A binder for this site had to reconcile two kinds of chemistry: exposed hydrophobic side chains, which favor burial, and nearby lysines and arginines, which need water or a polar partner. The target was an Ostreococcus protein containing an NADH:ubiquinone oxidoreductase intermediate-associated protein 30 domain, and the starting design was a helical minibinder of 64 residues.

Target sequence: MEYFDGPGGMLARIVPGREKPTVRAPEVRGDVVFDFGEMSAEAFAATFNALNDVVMGGASDAAATLTKDGFARLAGETEDVRGGFASVKSRDFDRALDLSAYEGLKLTVRGDGKTYKCILYDTNDSFNVAFHQTFVAPRDVTEVKLKFSDFVPVKRGRGVATNDAEYRKTNGGKIVAMQFMLSKFAYGMEEKNAGYAPGPFEFELKRVEAYR

Starting binder: MTEKEKLVEAAKLLLDIGNDEAALEIIETLQNYSKGYIDDSLAEELKKDVVVEAMKQYAKEAKQ

Co-folded model of the target and the binder:
Amino acid sequence: MEYFDGPGGMLARIVPGREKPTVRAPEVRGDVVFDFGEMSAEAFAATFNALNDVVMGGASDAAATLTKDGFARLAGETEDVRGGFASVKSRDFDRALDLSAYEGLKLTVRGDGKTYKCILYDTNDSFNVAFHQTFVAPRDVTEVKLKFSDFVPVKRGRGVATNDAEYRKTNGGKIVAMQFMLSKFAYGMEEKNAGYAPGPFEFELKRVEAYR
Amino acid sequence: MTEKEKLVEAAKLLLDIGNDEAALEIIETLQNYSKGYIDDSLAEELKKDVVVEAMKQYAKEAKQ
């Protein structure tokens, strides 16, 4: 007998090897992957989590919320020491998105002028290679294009060298999760993010679209 | 040490050498563990490679 008991009173399955929770993959309509102006607060909370270190006794201050004007908002404060990052990540989708017919993602963003990154996952193993691309979040609402071929493979905080056996690229054809992050690093520990600064941060995302 | 304690230690080592992004991956696992979405058998399989890799990175950085 299997059942769920999660947030809001759902009963969880009690079996050995219980699978990680997934969410319904977004249905791509008119090239739109996520429209946060049309997402309920409940759907947003079920899809995206702010990642923090409180389970380790950390003090990172980051929250992910929907604003009244329809933006997904990641805001808080980063410090120069441990926990100098902020992240919001989707749960794994219940099916992979195939955006290989598109050239990349188009983000409608508003922020604090810092450099953030989008991270795409093509596997449900978050310790595997993931694909990173940086972008500036300007103070005015701006459309930012992230070409799939410009994403950089990173594994466990280190860039994957082109001669590494694990080196691979994404064409957007298999997307099982998305993440948006403020990090001290652009593409692994070897490459600092020049657009990072500690202190208060604010990043808002109205829409994720695929573009040709 | 329990498997959860090994993951916590691995994350601390990675934070100590400044690899916040690798530590974040472990933090996500710990958050799912605390919510009951990862049982001990699945957590054990995920921990073996991750803990070993964290120790390797720490040892490399600590020699400098």

All structures were computed, and each mutation's effect was inferred from the predicted interface rather than measured. Each mutant was built on and compared with the baseline, the best design so far. Mutated residues belong to the binder, and the partners they touch belong to the target.

## Mutant 1: Ser41 and Glu61

The first mutant carried threonine in place of Ser41, which had no stable partner, and aspartate in place of Glu61, which formed a salt bridge with Arg158. With these mutations, the binder was predicted to bind worse. It could not be placed reliably on the target, so contacts could not explain the loss.

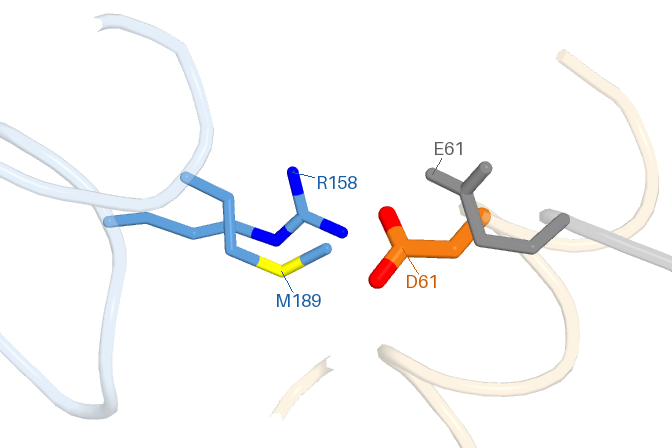
Aspartate in place of Glu61, overlaid on the earlier pose, with the old side chain gray, the new one orange and target Arg158 and Met189 blue. Here and below, any dashes link polar atoms that lie close in one sampled model; only those that persist from model to model count as bonds in the text.

## Mutant 2: Glu53

In helix 4, Glu53 rested against Arg156. When aspartate was introduced in its place, predicted binding improved. Asp53 formed a salt bridge with Arg156, and the binder's Gln57 gained a hydrogen bond to Arg158. The shorter side chain probably positioned its charge better. This became the baseline.

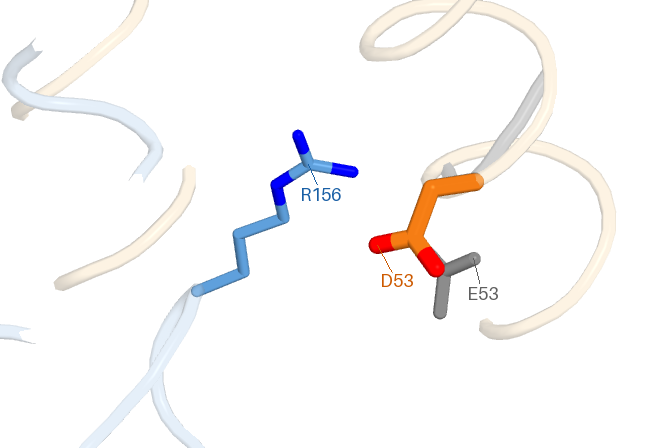
Aspartate in place of Glu53, beside target Arg156.

## Mutant 3: Asp20 and Ile26

Helix 2 received glutamate in place of Asp20, which touched Gly83 and Phe85 and paired with Lys184, and valine in place of Ile26, which lay against Phe127. With these mutations, modelled binding weakened.

The pose shifted, Glu20 took over Lys117 and Met181 from the binder's Glu21, and Val26 lost touch with Phe127. The longer acid may have displaced its neighbor, though the smaller hydrophobe could also have been responsible.

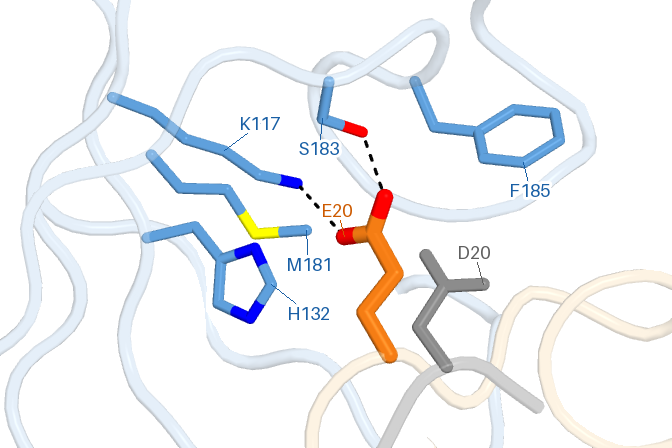
Glutamate in place of Asp20, with the old binder overlaid on the new pose, near target Lys117, Met181, Ser183 and Phe185.

## Mutant 4: Leu15 and Glu25

Threonine went in place of Leu15, which grazed Met56, Arg82, Gly83 and Phe85 from helix 1, and aspartate in place of Glu25, which touched Phe127. Predicted affinity turned out lower. Thr15 met Met56 and hydrogen-bonded to Arg82, and Asp25 touched Ser126 and Phe127, but the binder's Ala11 left Met56. A polar threonine may have covered this hydrophobic patch poorly, although its effect was not isolated.

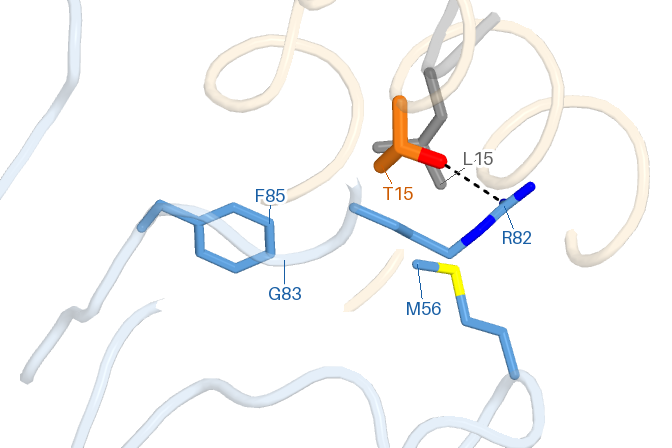
Threonine in place of Leu15, among target Met56, Arg82, Gly83 and Phe85.

## Mutant 5: Glu21, Leu24 and Asn32

Helix 2 took aspartate in place of Glu21, serine in place of Leu24 and tryptophan in place of Asn32. Glu21 had engaged Lys117, Met181 and Ser183, Leu24 had touched Leu51, Phe85 and Met181, and Asn32 had no regular partner. The prediction was that binding would improve if all three were introduced.

Asp21 kept the Lys117 salt bridge and Ser183 hydrogen bond, Ser24 retained only Phe85, and Trp32 lay against Lys20 and Pro21. Surface buried by the indole may have outweighed the losses, which included the salt bridge from the binder's Asp53, but no single mutation could be credited. All three were carried forward.

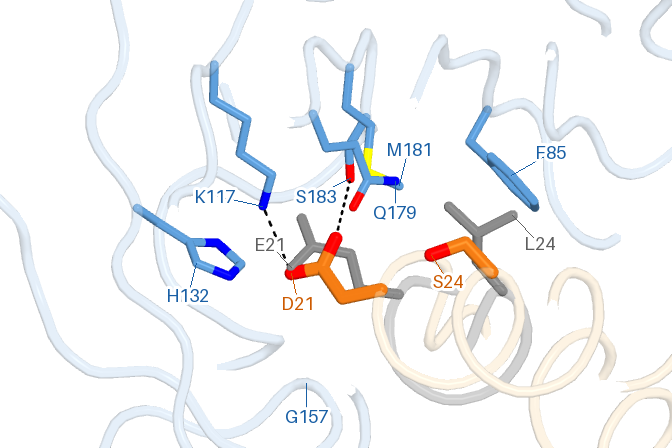
Aspartate in place of Glu21 and serine in place of Leu24, near target Phe85, Lys117, Met181 and Ser183.

## Mutant 6: Glu28, Leu30 and Gln31

Next came tyrosine in place of Glu28, glutamate in place of Leu30 and isoleucine in place of Gln31. Glu28 had touched Leu51 and paired with Lys89, Leu30 had touched Met56, and Gln31 had hydrogen-bonded to the Ala50 backbone. So altered, the binder was expected to bind far worse. No reliable pose emerged. Removing two polar links while putting a charge beside methionine was a plausible cause.

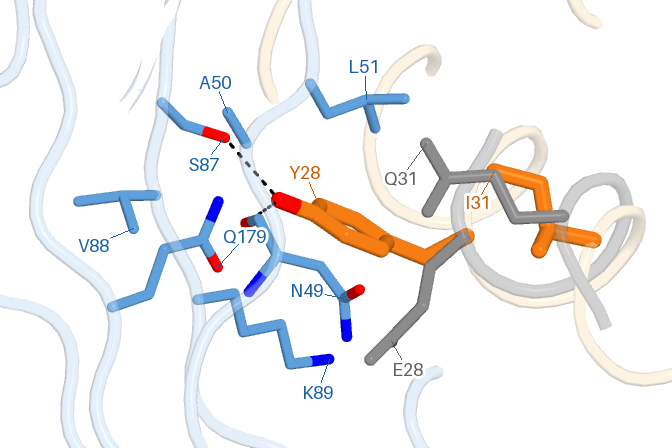
Tyrosine in place of Glu28 and isoleucine in place of Gln31, near target Ala50, Leu51 and Lys89.

## Mutant 7: Asp16 and Tyr37

This mutant had glutamate in place of Asp16, which only brushed Arg82, and phenylalanine in place of Tyr37, a loop residue resting on Pro21. When both entered the baseline, computed binding improved.

Glu16 lay along Arg82 and formed a salt bridge, Phe37 stayed on Pro21, and the binder's Leu42 gained Glu19. The acid's extra reach probably helped, though removing the tyrosine hydroxyl may have too. Both mutations were kept.

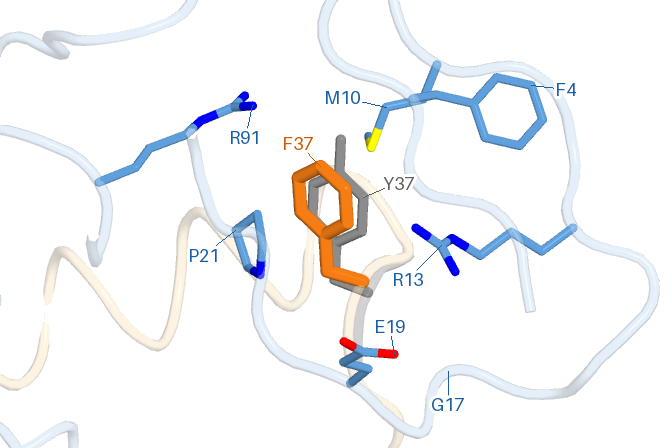
Phenylalanine in place of Tyr37, with target Glu19, Pro21 and Arg91 among its surroundings.

## Mutant 8: Ile27

In helix 2, Ile27 nestled against Val55, Met56 and Phe85. With valine in its place, predicted binding weakened sharply. Val27 traded Val55 for Leu51, while the binder's Glu16 no longer lay along Arg82 and its Leu42 left Glu19. Isoleucine's extra carbon apparently helped seat the binder on this hydrophobic patch.

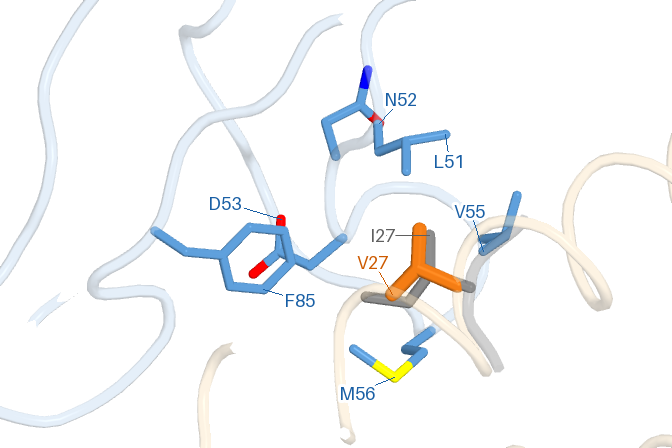
Valine in place of Ile27, among target Leu51, Val55, Met56 and Phe85.

## Mutant 9: Gln57

Glutamate went in place of Gln57, which hydrogen-bonded to the Arg156 backbone and leaned on Arg158. Computed affinity turned out much lower. Glu57 made a salt bridge with Arg158 but lost the backbone bond. Glutamine's amide can donate a hydrogen bond and a carboxylate cannot, which may have mattered more than complementary charge.

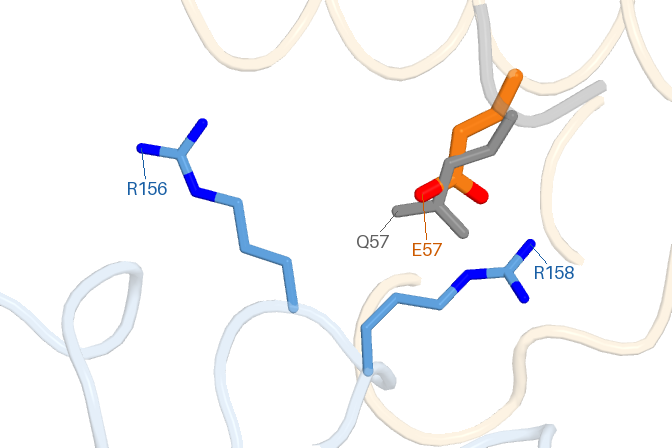
Glutamate in place of Gln57, beside target Arg156 and Arg158.

## Mutant 10: Ser34 and Gln57

Glutamate in place of Gln57, the partner of Arg156 and Arg158, was combined with glutamate in place of Ser34, which had no lasting contact. If both were introduced, the prediction ran, binding would weaken. Glu57 again swapped its backbone bond for a salt bridge. Glu34 reached Val55, perhaps explaining why the loss was milder than with Glu57 alone.

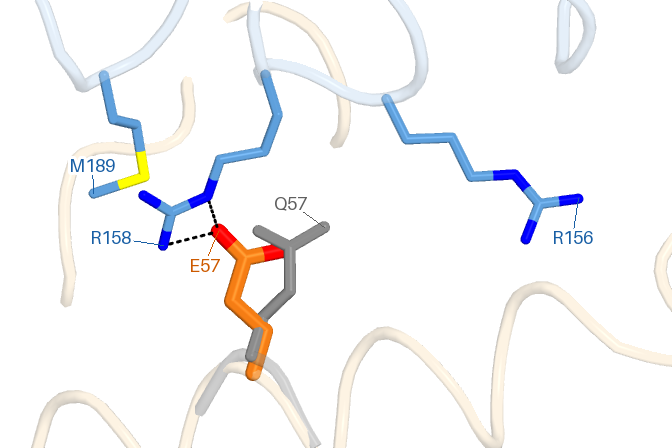
Glutamate in place of Gln57, near target Arg156, Arg158 and Met189.

## Mutant 11: Leu13, Leu42 and Gln57

Here phenylalanine stood in place of Leu13, alanine in place of Leu42 and glutamate in place of Gln57. Leu13 had no stable partner, Leu42 had touched Arg18 and Glu19 from helix 3, and Gln57 had held the Arg156 backbone. With all three present, the binder was predicted to bind far worse. Phe13 found no partner, Ala42 kept only Arg18, and Glu57 paired with Arg158 without the backbone bond. That last mutation alone could have accounted for the drop.

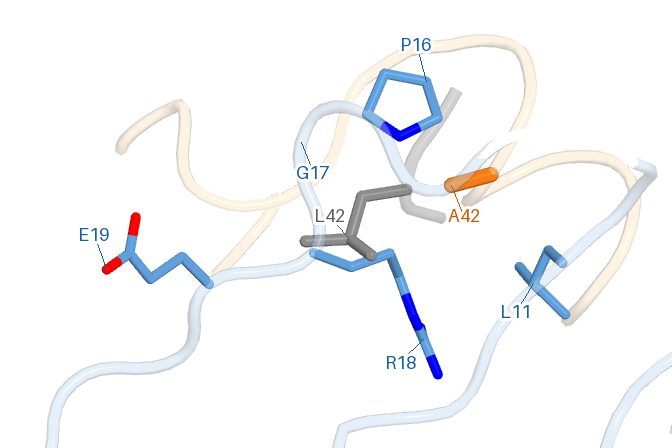
Alanine in place of Leu42, near target Pro16, Gly17, Arg18 and Glu19.

## Mutant 12: Ile27 and Glu61

Valine went in place of Ile27, which touched Val55, Met56 and Phe85, and tryptophan in place of Glu61, which paired with Arg158. When these were introduced, modelled binding declined. Val27 touched only Leu51, and Trp61 made no lasting contact. Poorer hydrophobic packing was again a likely cause, but the contacts did not explain why this mutant lost less than Val27 alone.

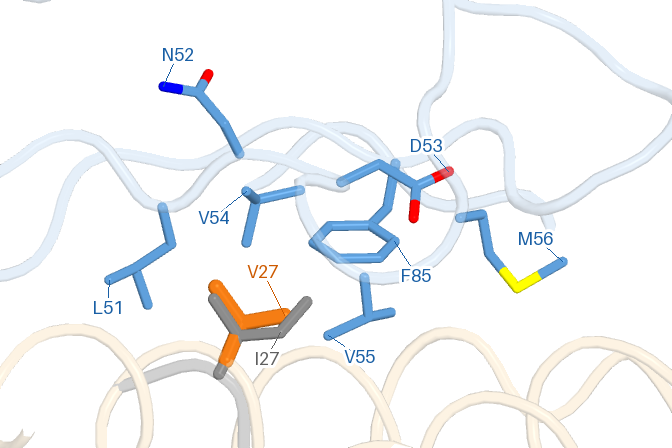
Valine in place of Ile27, near target Leu51, Val55, Met56 and Phe85.

## Mutant 13: Ala22 and Gln57

This mutant had serine in place of Ala22 and glutamate in place of Gln57, two positions that contacted Arg156. With the pair, predicted binding weakened greatly. Ser22 hydrogen-bonded to the Arg156 backbone, Glu57 paired with Arg158, and the binder's Glu25 gained Lys89 and Tyr121. These additions seemingly could not make up for the glutamine.

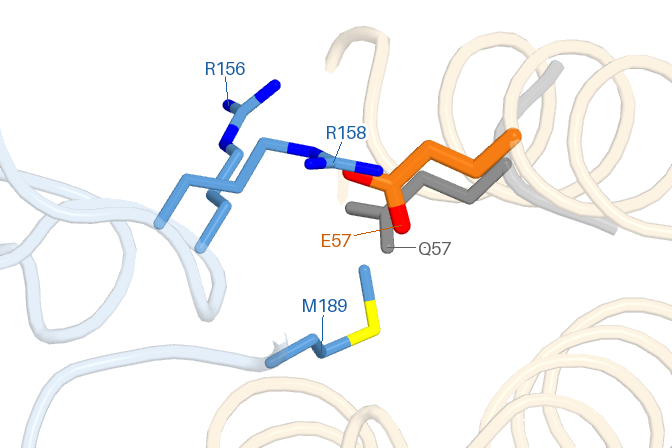
Glutamate in place of Gln57, shown with target Arg156, Arg158 and Met189.

## Mutant 14: Val50

Helix 4 received isoleucine in place of Val50, which sat against Phe127. Predicted affinity came out lower. Ile50 kept Phe127 and added Arg156, while the binder's Leu42 lost Glu19. The extra bulk may have nudged the neighboring helix, though the contacts gave no clear answer.

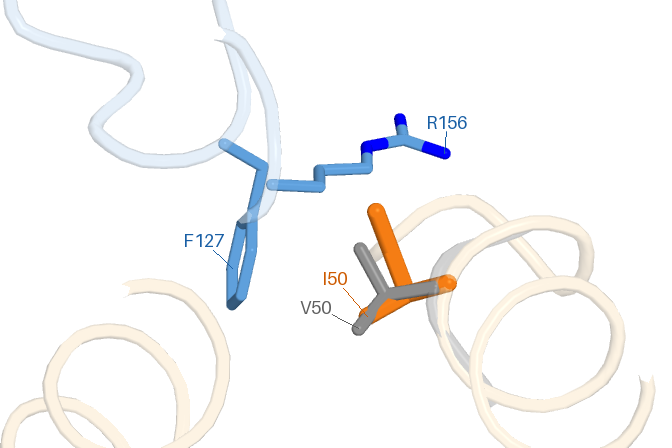
Isoleucine in place of Val50, beside target Phe127 and Arg156.

## Mutant 15: Gln31 and Asp49

Methionine went in place of Gln31, which hydrogen-bonded to the Ala50 backbone, and tryptophan in place of Asp49, which formed a salt bridge with Arg156. Binding was expected to weaken if both were introduced. Met31 touched Asn49 and Trp49 lay against Arg156. Two polar links had given way to simple packing, and either exchange could have caused the loss.

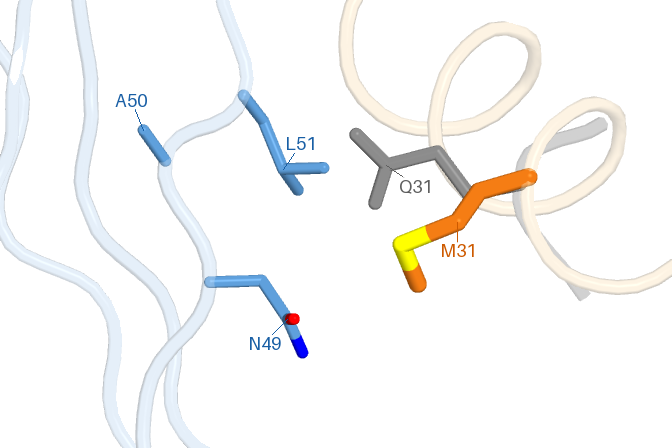
Methionine in place of Gln31, near target Asn49, Ala50 and Leu51.

## The final design

Mutant 7 was the best overall, with far better predicted binding than the start. It carried six mutations: Glu16, Asp21, Ser24, Trp32, Phe37 and Asp53.

Final binder: MTEKEKLVEAAKLLLEIGNDDAASEIIETLQWYSKGFIDDSLAEELKKDVVVDAMKQYAKEAKQ

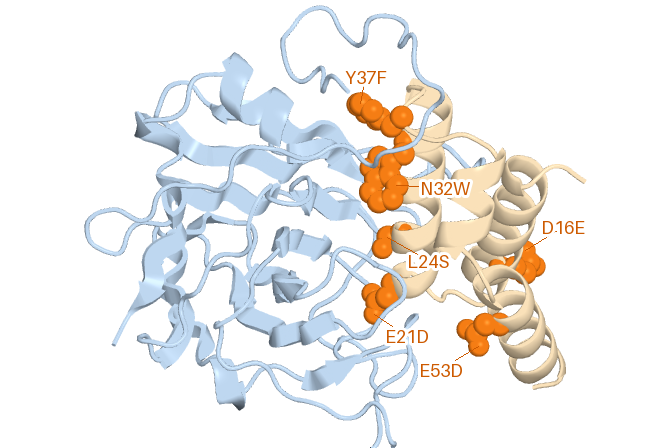
The final complex, with the target pale blue, the binder pale orange and the mutated side chains as orange spheres.

The predictions favored a binder centered on helix 2, with closely fitted hydrophobic side chains. Binder Ile27 and Leu15 covered target Met56 and Phe85, binder Ile26 and Val50 met target Phe127, and the binder's aromatic Trp32 and Phe37 rested on target Pro21. Around these they favored acids of suitable length: binder Glu16, Asp21, Glu28 and Asp49 paired with target Arg82, Lys117, Lys89 and Arg156, respectively, and aspartate outperformed glutamate at position 53. The binder's Gln31 and Gln57 supplied hydrogen bonds to the target backbone.

The clearest mutations to avoid, each tested alone, were valine at 27, glutamate at 57 and, less severely, isoleucine at 50. Combined mutations also cast doubt on a longer acid at 20, a polar residue at 15 and a hydrophobic one at 31. Even beside arginines, the predictions favored keeping an amide bonded to the backbone over gaining another salt bridge.